# Changing a minibinder against molybdopterin molybdenumtransferase

The target is molybdopterin molybdenumtransferase from Actinomycetota.

Target sequence: MACGTFSGRELMRSVAEHLDAILSKAQASRSLEVNLLGSVGCVLAQDVTVEDDDGSLEILLGKGTIIAARHIALISAAGLSRVWVHPQPRVVVLTVGDELGEPGEEGKKPDINGLALTAAATAAGAMTFRVGPLPSNPELVASAIEDQLVRSDILIAACGMSAPDYQMLTGVLRDLGNLDFVRIAMQPGSAQGFGSIGPDATPVFVVPGNPVGALLSFDIFIRPLIRRLMGNITLHHRTIEATLESDVSSNEDETTYIRAQLSTRKGELSVKSLEGAHTHPLEGLGTANAIIVVAPGTQNLAKGSRATVIRLDNDGDV

Starting binder: MSDDERDEERAQRIYEIKYAKRAIYDELYEEINEVTGGKSLKEQRRARKAFREAHEKIVRSLE

Predicted complex (target, then binder):
């Protein structure tokens, strides 16, 4: 570690250090009592109890349960209509860029990050609000962010591939709050921002403009916070080992994350890197169900070797 | 009731009001944007600020 100090808010961090900065003070949200249908997908914040014939209390359903249809059947059969849960985190996805518009809109580039990050946050269990794409105007962006603090537990800010828009967005956020803009020892998506704004110290993320990097940042850093706030003890995607179908490598200083297809071949888990195609820039996203994690300093991890793989599928329930 | 229990009850009530405020904001947000959509960007910003301030006053009155 260099002995000197960082000037301002620009820091160099490991993936683990950045995760710690995000998660170390985060707790499950304060609970609310809600109607049964409003509880579906939430984590139960208090035991559900019933009184036996002799007056003693029996636990029907334990705190920490992720409420599904079978739990609703059980609770309703017991004559209960309300339960205490951690509410869904409210996530605002805000994008900026004069060039951005709705898919198919004449003269505009699609707001890929706005749509993709909103979908990702929804899939993680959040109640989501898509804001923008906003004009590239710092006063409007600042005002929109302040409006969103009323309703958000997490703010995710992004722009397109415009460096001027990125600089404007980071400038606005620096004026509104206390954010660190860091280089993370990872590829892709090393340049990211994180901090807080407003009276409630609302977490704010600034993601890479490249959609592959933005979604990776979401999966590694933002999704765990969403899950922490909702009271889910399982924060991260599961990891497994699988056999490589091709060589992969990383540079000396960074963890490399490679979109990949995980499958079963002859009873064994194998993983195929989706890097290297030369057609559409986003082509790996369509078939990727996994991410190969290549440790720093791995010059070449050969075909047939075992590799650590993050699973992206949502069927982790057993 | 102890002082700690009284403080927790107040904190919970405040949280419930803030959560209700967010839900009200969600329902009206799209309508406010629609009503102001034909106005200049400065007028839209002014209208949203005024709405936010009025909404805060309503929420405070519920405490």
């Amino acid at each position: 570690m260099a002995c000197g100090t960082f000037s301002g808010r620009e820091l160099m961090r490991s993936v683990a250090e950045h995760l710690d900065a995000i998660l170390s003070k985060a707790q499950a949200s304060r609970s609310l009592e809600v109607n049964l249908l409003g509880s579906v997908g939430c984590v139960l914040a208090q035991d559900v109890t019933v009184e036996d014939d002799d007056g003693s209390l029996e636990i029907l359903l334990g705190k920490g349960t992720i409420i599904a249809a079978r739990h609703i059947a059980l609770i309703s059969a017991a004559g209960l209509s309300r339960v205490w849960v951690h509410p869904q985190p409210r996530v605002v996805v805000l994008t900026v860029g004069d060039e951005l518009g709705e898919p198919g809109e004449e003269g505009k580039k699609p707001d890929i990050n706005g749509l993709a990050l909103t979908a990702a946050a929804t899939a993680a269990g959040a109640m989501t609000f898509r804001v923008g794409p906003l004009p590239s105007n710092p006063e409007l962006v600042a005002s929109a962010i302040e409006d969103q603090l009323v309703r958000s537990d997490i703010l995710i800010a992004a722009c397109g591939m415009s460096a001027p828009d990125y600089q404007m967005l980071t400038g606005v956020l620096r004026d509104l709050g206390n954010l660190d803009f860091v280089r993370i020892a990872m590829q892709p998506g090393s340049a990211q921002g994180f901090g807080s704004i407003g009276p409630d110290a609302t977490p704010v993320f600034v993601v890479p403009g490249n959609p592959v990097g933005a979604l990776l940042s979401f999966d590694i850093f933002i999704r765990p916070l969403i899950r922490r706030l909702m009271g889910n003890i399982t924060l991260h995607h599961r990891t497994i080992e699988a056999t490589l179908e091709s060589d992969v490598s990383s540079n000396e200083d960074e963890t490399t994350y490679i979109r990949a297809q995980l499958s079963t071949r002859k009873g064994e888990l194998s993983v195929k890197s989706l890097e290297g195609a030369h057609t559409h820039p986003l082509e790996g996203l369509g078939t990727a169900n996994a991410i190969i994690v290549v440790a720093p300093g791995t010059q070449n991890l050969a075909k047939g070797s075992r590799a650590t793989v993050i699973r992206l599928d949502n069927d982790g329930d057993v | 009731m102890s002082d700690d229990e009284r403080d927790e009850e107040r904190a919970q009530r405040i949280y419930e009001i803030k959560y209700a405020k967010r839900a009200i904001y969600d329902e009206l947000y799209e309508e406010i944007n629609e009503v102001t959509g034909g106005k200049s960007l400065k007028e839209q910003r002014r209208a949203r600020k005024a709405f936010r301030e009025a909404h805060e006053k309503i929420v405070r009155s519920l405490e």

All structures and outcomes described here are computed predictions, and none has been checked by experiment.

## Glu56→Tyr

Glu56→Tyr, in the binder's second helix, is predicted to be advantageous. The glutamate has no lasting contact with the target, whereas the tyrosine lies against target Val150 and Pro199. An aromatic ring probably suits this nonpolar patch better than a charged group does. Elsewhere, binder Arg52 settles against target Asp147, and binder Arg45 loses its salt bridge to target Glu139. This mutant becomes the working design.

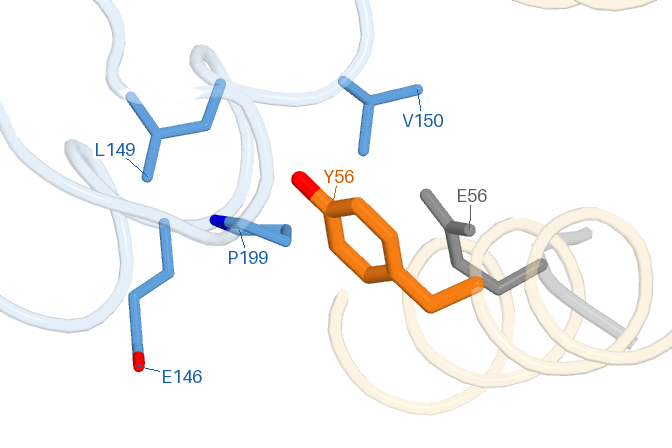
Glu56→Tyr near target Val150 and Pro199, with the old side chain in gray overlaid on the new pose, the new one in orange and target residues in blue. Here and below, any dashes link polar atoms that lie close in one sampled model; some don't hold up in repeat predictions, and the text doesn't count them.

## Arg45→Met

The prediction for Arg45→Met, also in the second helix, is advantageous. In the working design, the arginine rests against target Leu140 and Ser143 without a salt bridge. Methionine keeps those neighbors and also touches target Glu139, while binder Tyr29 gains contact with target Asp147. A flexible, uncharged side chain may sit more comfortably beside the leucine than an unpaired charge. The change is carried forward.

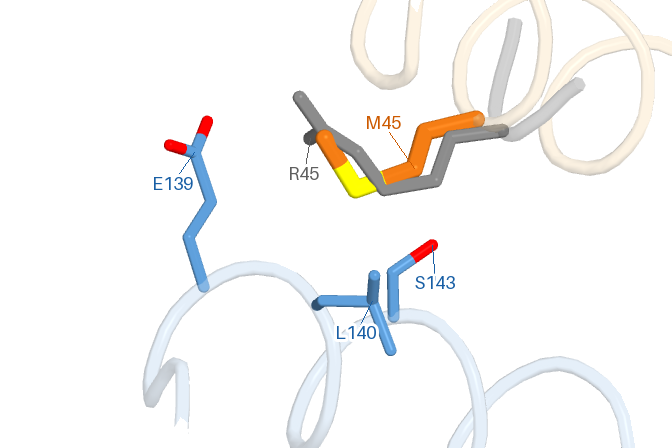
Arg45→Met beside target Glu139, Leu140 and Ser143.

## Tyr15→Ser

In the first helix, Tyr15→Ser is predicted to be damaging. The tyrosine lies across target Arg30 and Leu32 and hydrogen-bonds to the Arg30 backbone. Serine still touches Arg30 but loses the rest, and binder Gln12 loses its own hydrogen bond to Arg30. Such a small side chain probably cannot replace the broad surface of the ring, and Tyr15 stays.

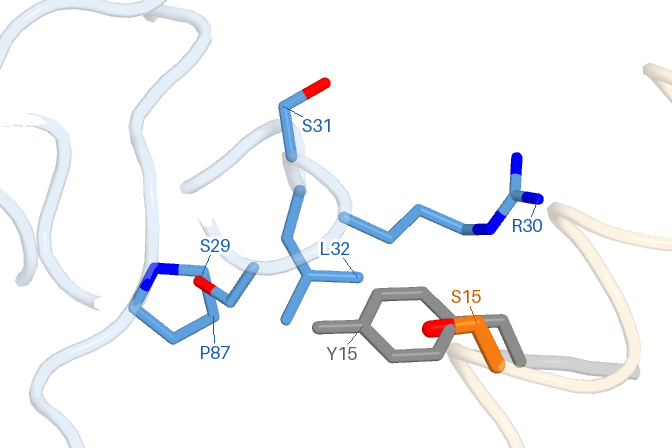
Tyr15→Ser with target Arg30, Ser31 and Leu32.

## Gly37→Ala and Phe51→Leu

Gly37→Ala in the first helix and Phe51→Leu in the second are together predicted to be advantageous. Neither position engages the target steadily before or after, and binder Arg22 loses a backbone hydrogen bond to target Arg90, so the contacts do not explain the gain. Alanine generally favors a helix more than glycine does, but neither change can be credited alone. Both join the working design.

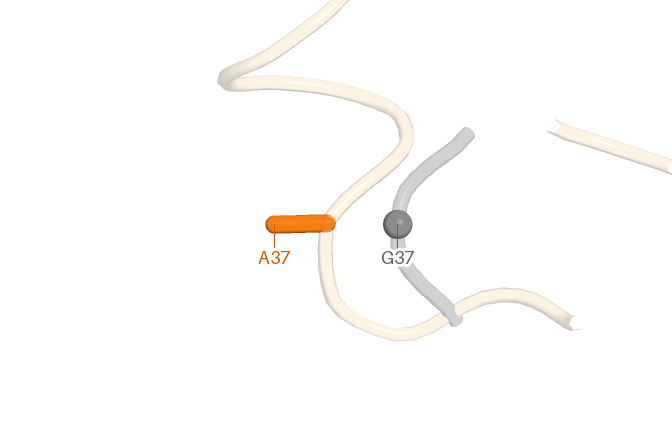
Gly37→Ala, with no target residue close enough to draw.

## Arg22→Gln and Arg48→Lys

Pairing Arg22→Gln in the first helix with Arg48→Lys in the second gives a mutant predicted to be damaging. Arg22 forms a salt bridge with target Asp153 and a hydrogen bond to the Ser152 backbone. Glutamine gives these up, although it remains against target Arg90 and Arg151 and makes backbone hydrogen bonds with Arg90 and Val150.

Lys48 only grazes target Asp147, where the arginine forms a salt bridge, and binder Tyr56 loses contact with target Pro199. The missing charge pairs are a likely cause, though either change could be responsible. Neither is kept.

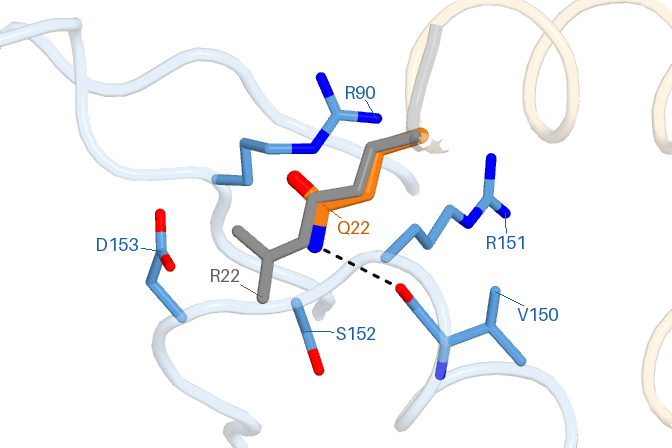
Arg22→Gln among target Arg90, Val150, Arg151, Ser152 and Asp153.

## Tyr15→Arg

Tyr15→Arg is expected to be damaging. The new side chain touches target Arg30 but lacks the tyrosine's backbone hydrogen bond and its contact with target Leu32. The salt bridge from binder Glu8 to Arg30 also disappears. Placing one positive charge beside another may add to the cost of removing the ring, and the working design is left as it is.

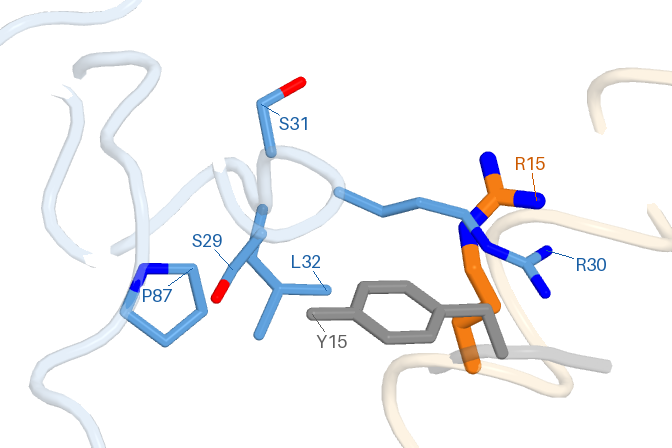
Tyr15→Arg next to target Arg30 and Leu32.

## Asp26→Tyr

Asp26→Tyr, in the first helix, is predicted to be severely damaging. The aspartate forms salt bridges with target Arg90 and Arg151 while touching Phe129. Tyrosine lies against Phe129 and Arg151 but has no charge to offer. Binder Arg22 gains a hydrogen bond to the Arg151 backbone but no longer rests against Arg90, and binder Tyr25 loses its contact with Arg151. This basic patch appears to need a compact acidic partner, so Asp26 is retained.

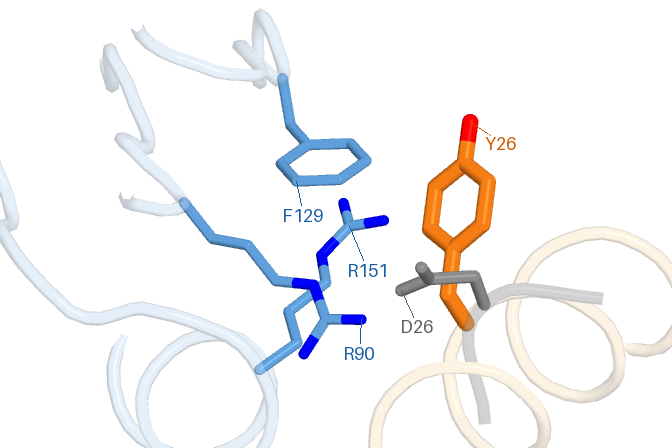
Asp26→Tyr facing target Arg90, Phe129 and Arg151.

## Glu9→Asp

The first-helix change Glu9→Asp is predicted to be tolerated, with no clear gain or loss. Neither side chain makes a persistent contact with the target, which may be why shortening it while keeping the charge matters little. The working design keeps Glu9.

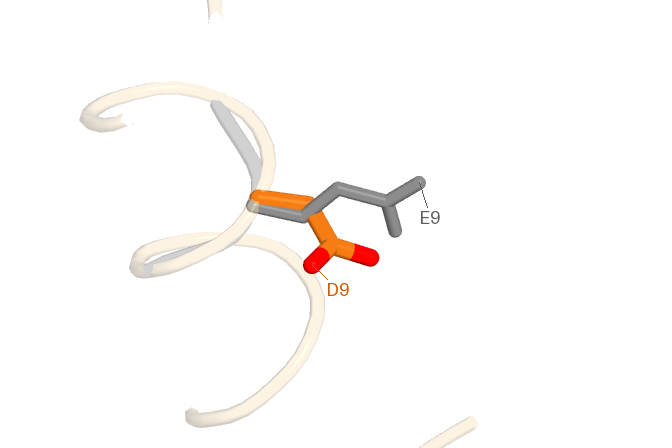
Glu9→Asp, with no target residue near enough to show.

## Met45→Trp and Arg48→His

Made together in the second helix, Met45→Trp and Arg48→His are predicted to be damaging. Tryptophan preserves the methionine's contacts with target Glu139, Leu140 and Ser143, and both it and binder Arg52 gain hydrogen bonds to Ser143. Histidine, however, hardly reaches target Asp147, and the Arg48 salt bridge is gone. That loss plausibly outweighs the new bonds, although the bulky tryptophan may contribute. Both changes are dropped.

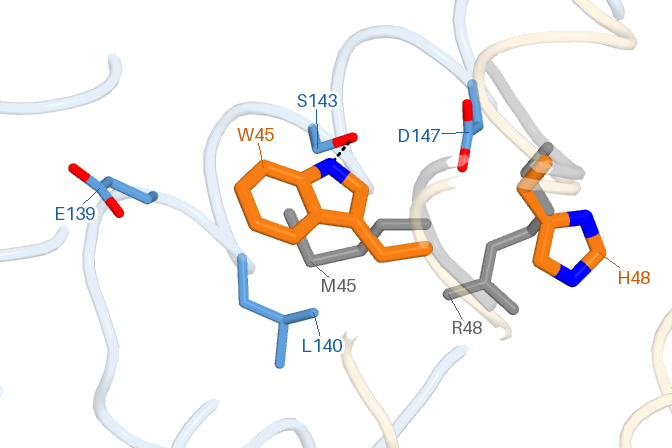
Met45→Trp and Arg48→His along target Glu139, Leu140, Ser143 and Asp147.

## Tyr15→Gln

For Tyr15→Gln, the predicted effect is damaging. Like tyrosine, glutamine touches target Arg30 and Leu32 and hydrogen-bonds to the Arg30 backbone, so the contacts alone do not account for the result. A rigid ring may fill this site better than a flexible amide with the same partners. The mutant is set aside.

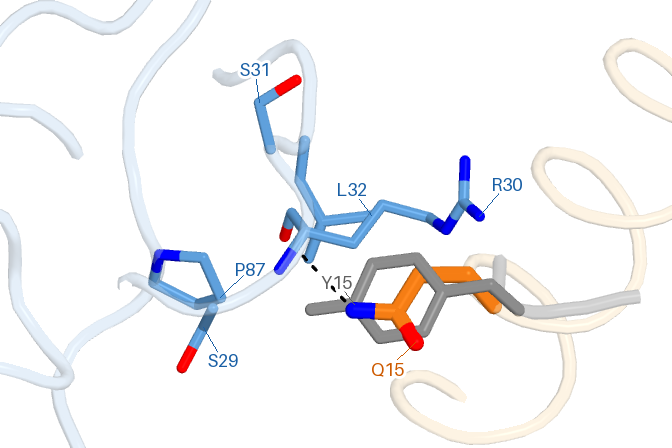
Tyr15→Gln alongside target Arg30, Leu32 and Pro87.

## Tyr15→Ile

Tyr15→Ile comes out as damaging in the prediction. Isoleucine stays in contact with target Arg30, but it cannot make the tyrosine's hydrogen bond and no longer meets target Leu32. Nonpolar character alone seems insufficient without the shape and reach of tyrosine, which remains in place.

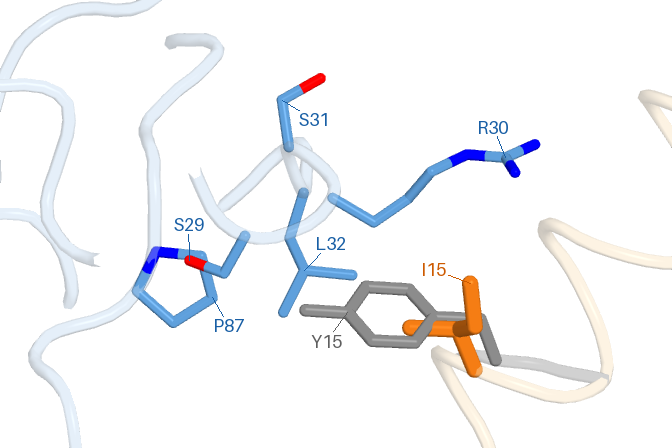
Tyr15→Ile near target Arg30 and Leu32.

## Lys18→Ala

Lys18→Ala, in the first helix, is predicted to be damaging. The lysine makes only marginal contact with target Asp200, and alanine has no stable partner. So small a difference explains little, though the lysine may supply longer-range attraction to the aspartate. The change is not adopted.

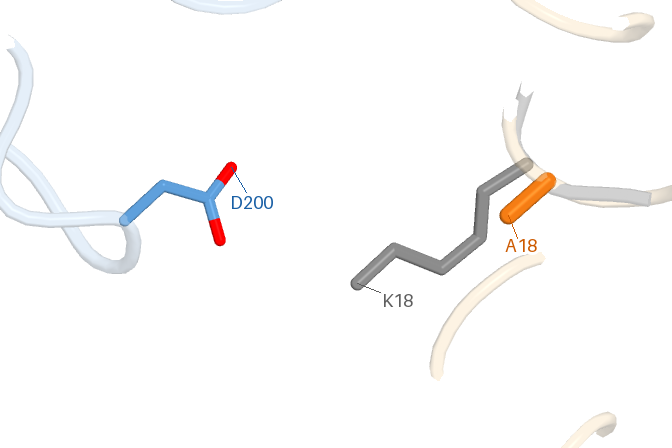
Lys18→Ala with target Asp200.

## Arg22→Glu and Met45→Gln

Combining Arg22→Glu with Met45→Gln is predicted to be highly damaging. Glutamate replaces the like-charge pairing with target Arg90 by a salt bridge and still touches Arg151, but it forfeits the links to target Asp153 and the Ser152 backbone. Gln45 hydrogen-bonds to target Ser143 while losing the methionine's contacts with Glu139 and Leu140. An acid near Asp153 and an uncovered leucine could both be costly, and their effects cannot be separated here. Arg22 and Met45 stay.

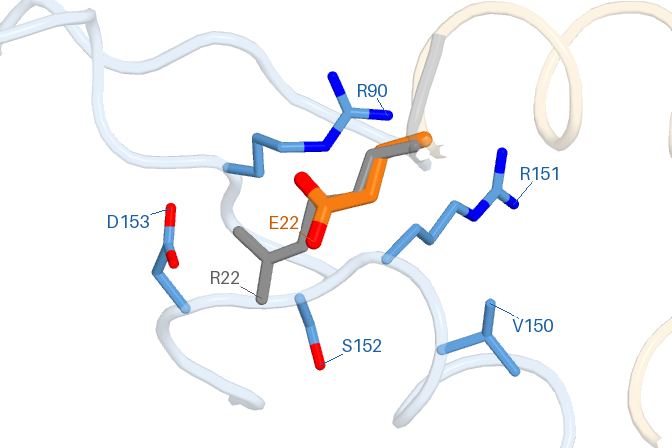
Arg22→Glu among target Arg90, Arg151, Ser152 and Asp153.

## Leu41→Ile

In the second helix, Leu41→Ile is predicted to be neutral. Both side chains lean against target Leu140, suggesting that this nonpolar contact accepts either branching pattern. The working design retains Leu41.

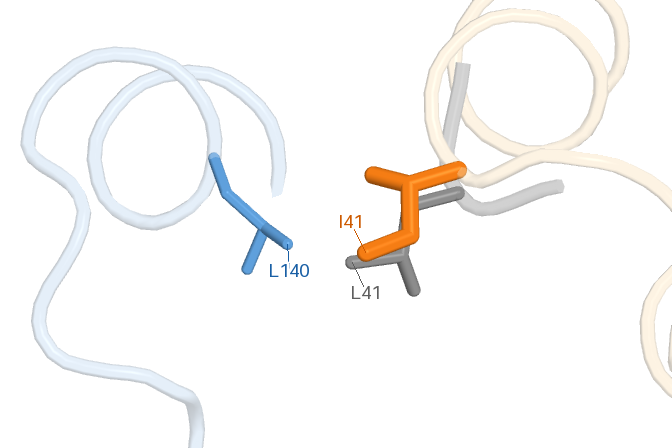
Leu41→Ile beside target Leu140.

## The final design

The best design in the series carries Gly37→Ala, Arg45→Met, Phe51→Leu and Glu56→Tyr. Together these changes are predicted to be strongly advantageous over the start, and the interface is modelled with confidence.

Final binder: MSDDERDEERAQRIYEIKYAKRAIYDELYEEINEVTAGKSLKEQMRARKALREAHYKIVRSLE

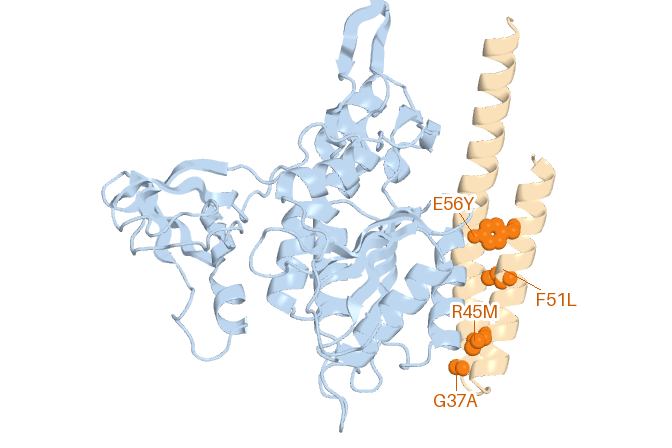
The final complex, with the target in pale blue, the binder in pale orange and side chains that differ from the start as orange spheres.

## What this target wants from a binder

On the binder's first helix, the predictions favor tyrosine at position 15 against target Arg30 and Leu32, and a small acid at 26 to pair with target Arg90 and Arg151. They also prefer lysine to alanine at 18. On the second helix, they favor uncharged side chains over nonpolar patches: leucine or isoleucine at 41 and methionine at 45 by target Leu140, and tyrosine at 56 over target Val150 and Pro199.

Arginine appears preferred at binder positions 22 and 48, reaching target Asp153 and Asp147 respectively, although that evidence comes only from paired changes. The same caution applies to Ala37 and Leu51.

The predictions argue against serine, arginine, glutamine or isoleucine at 15, against a bulky neutral ring at 26, and against combinations that trade the arginines' salt bridges for other polar contacts.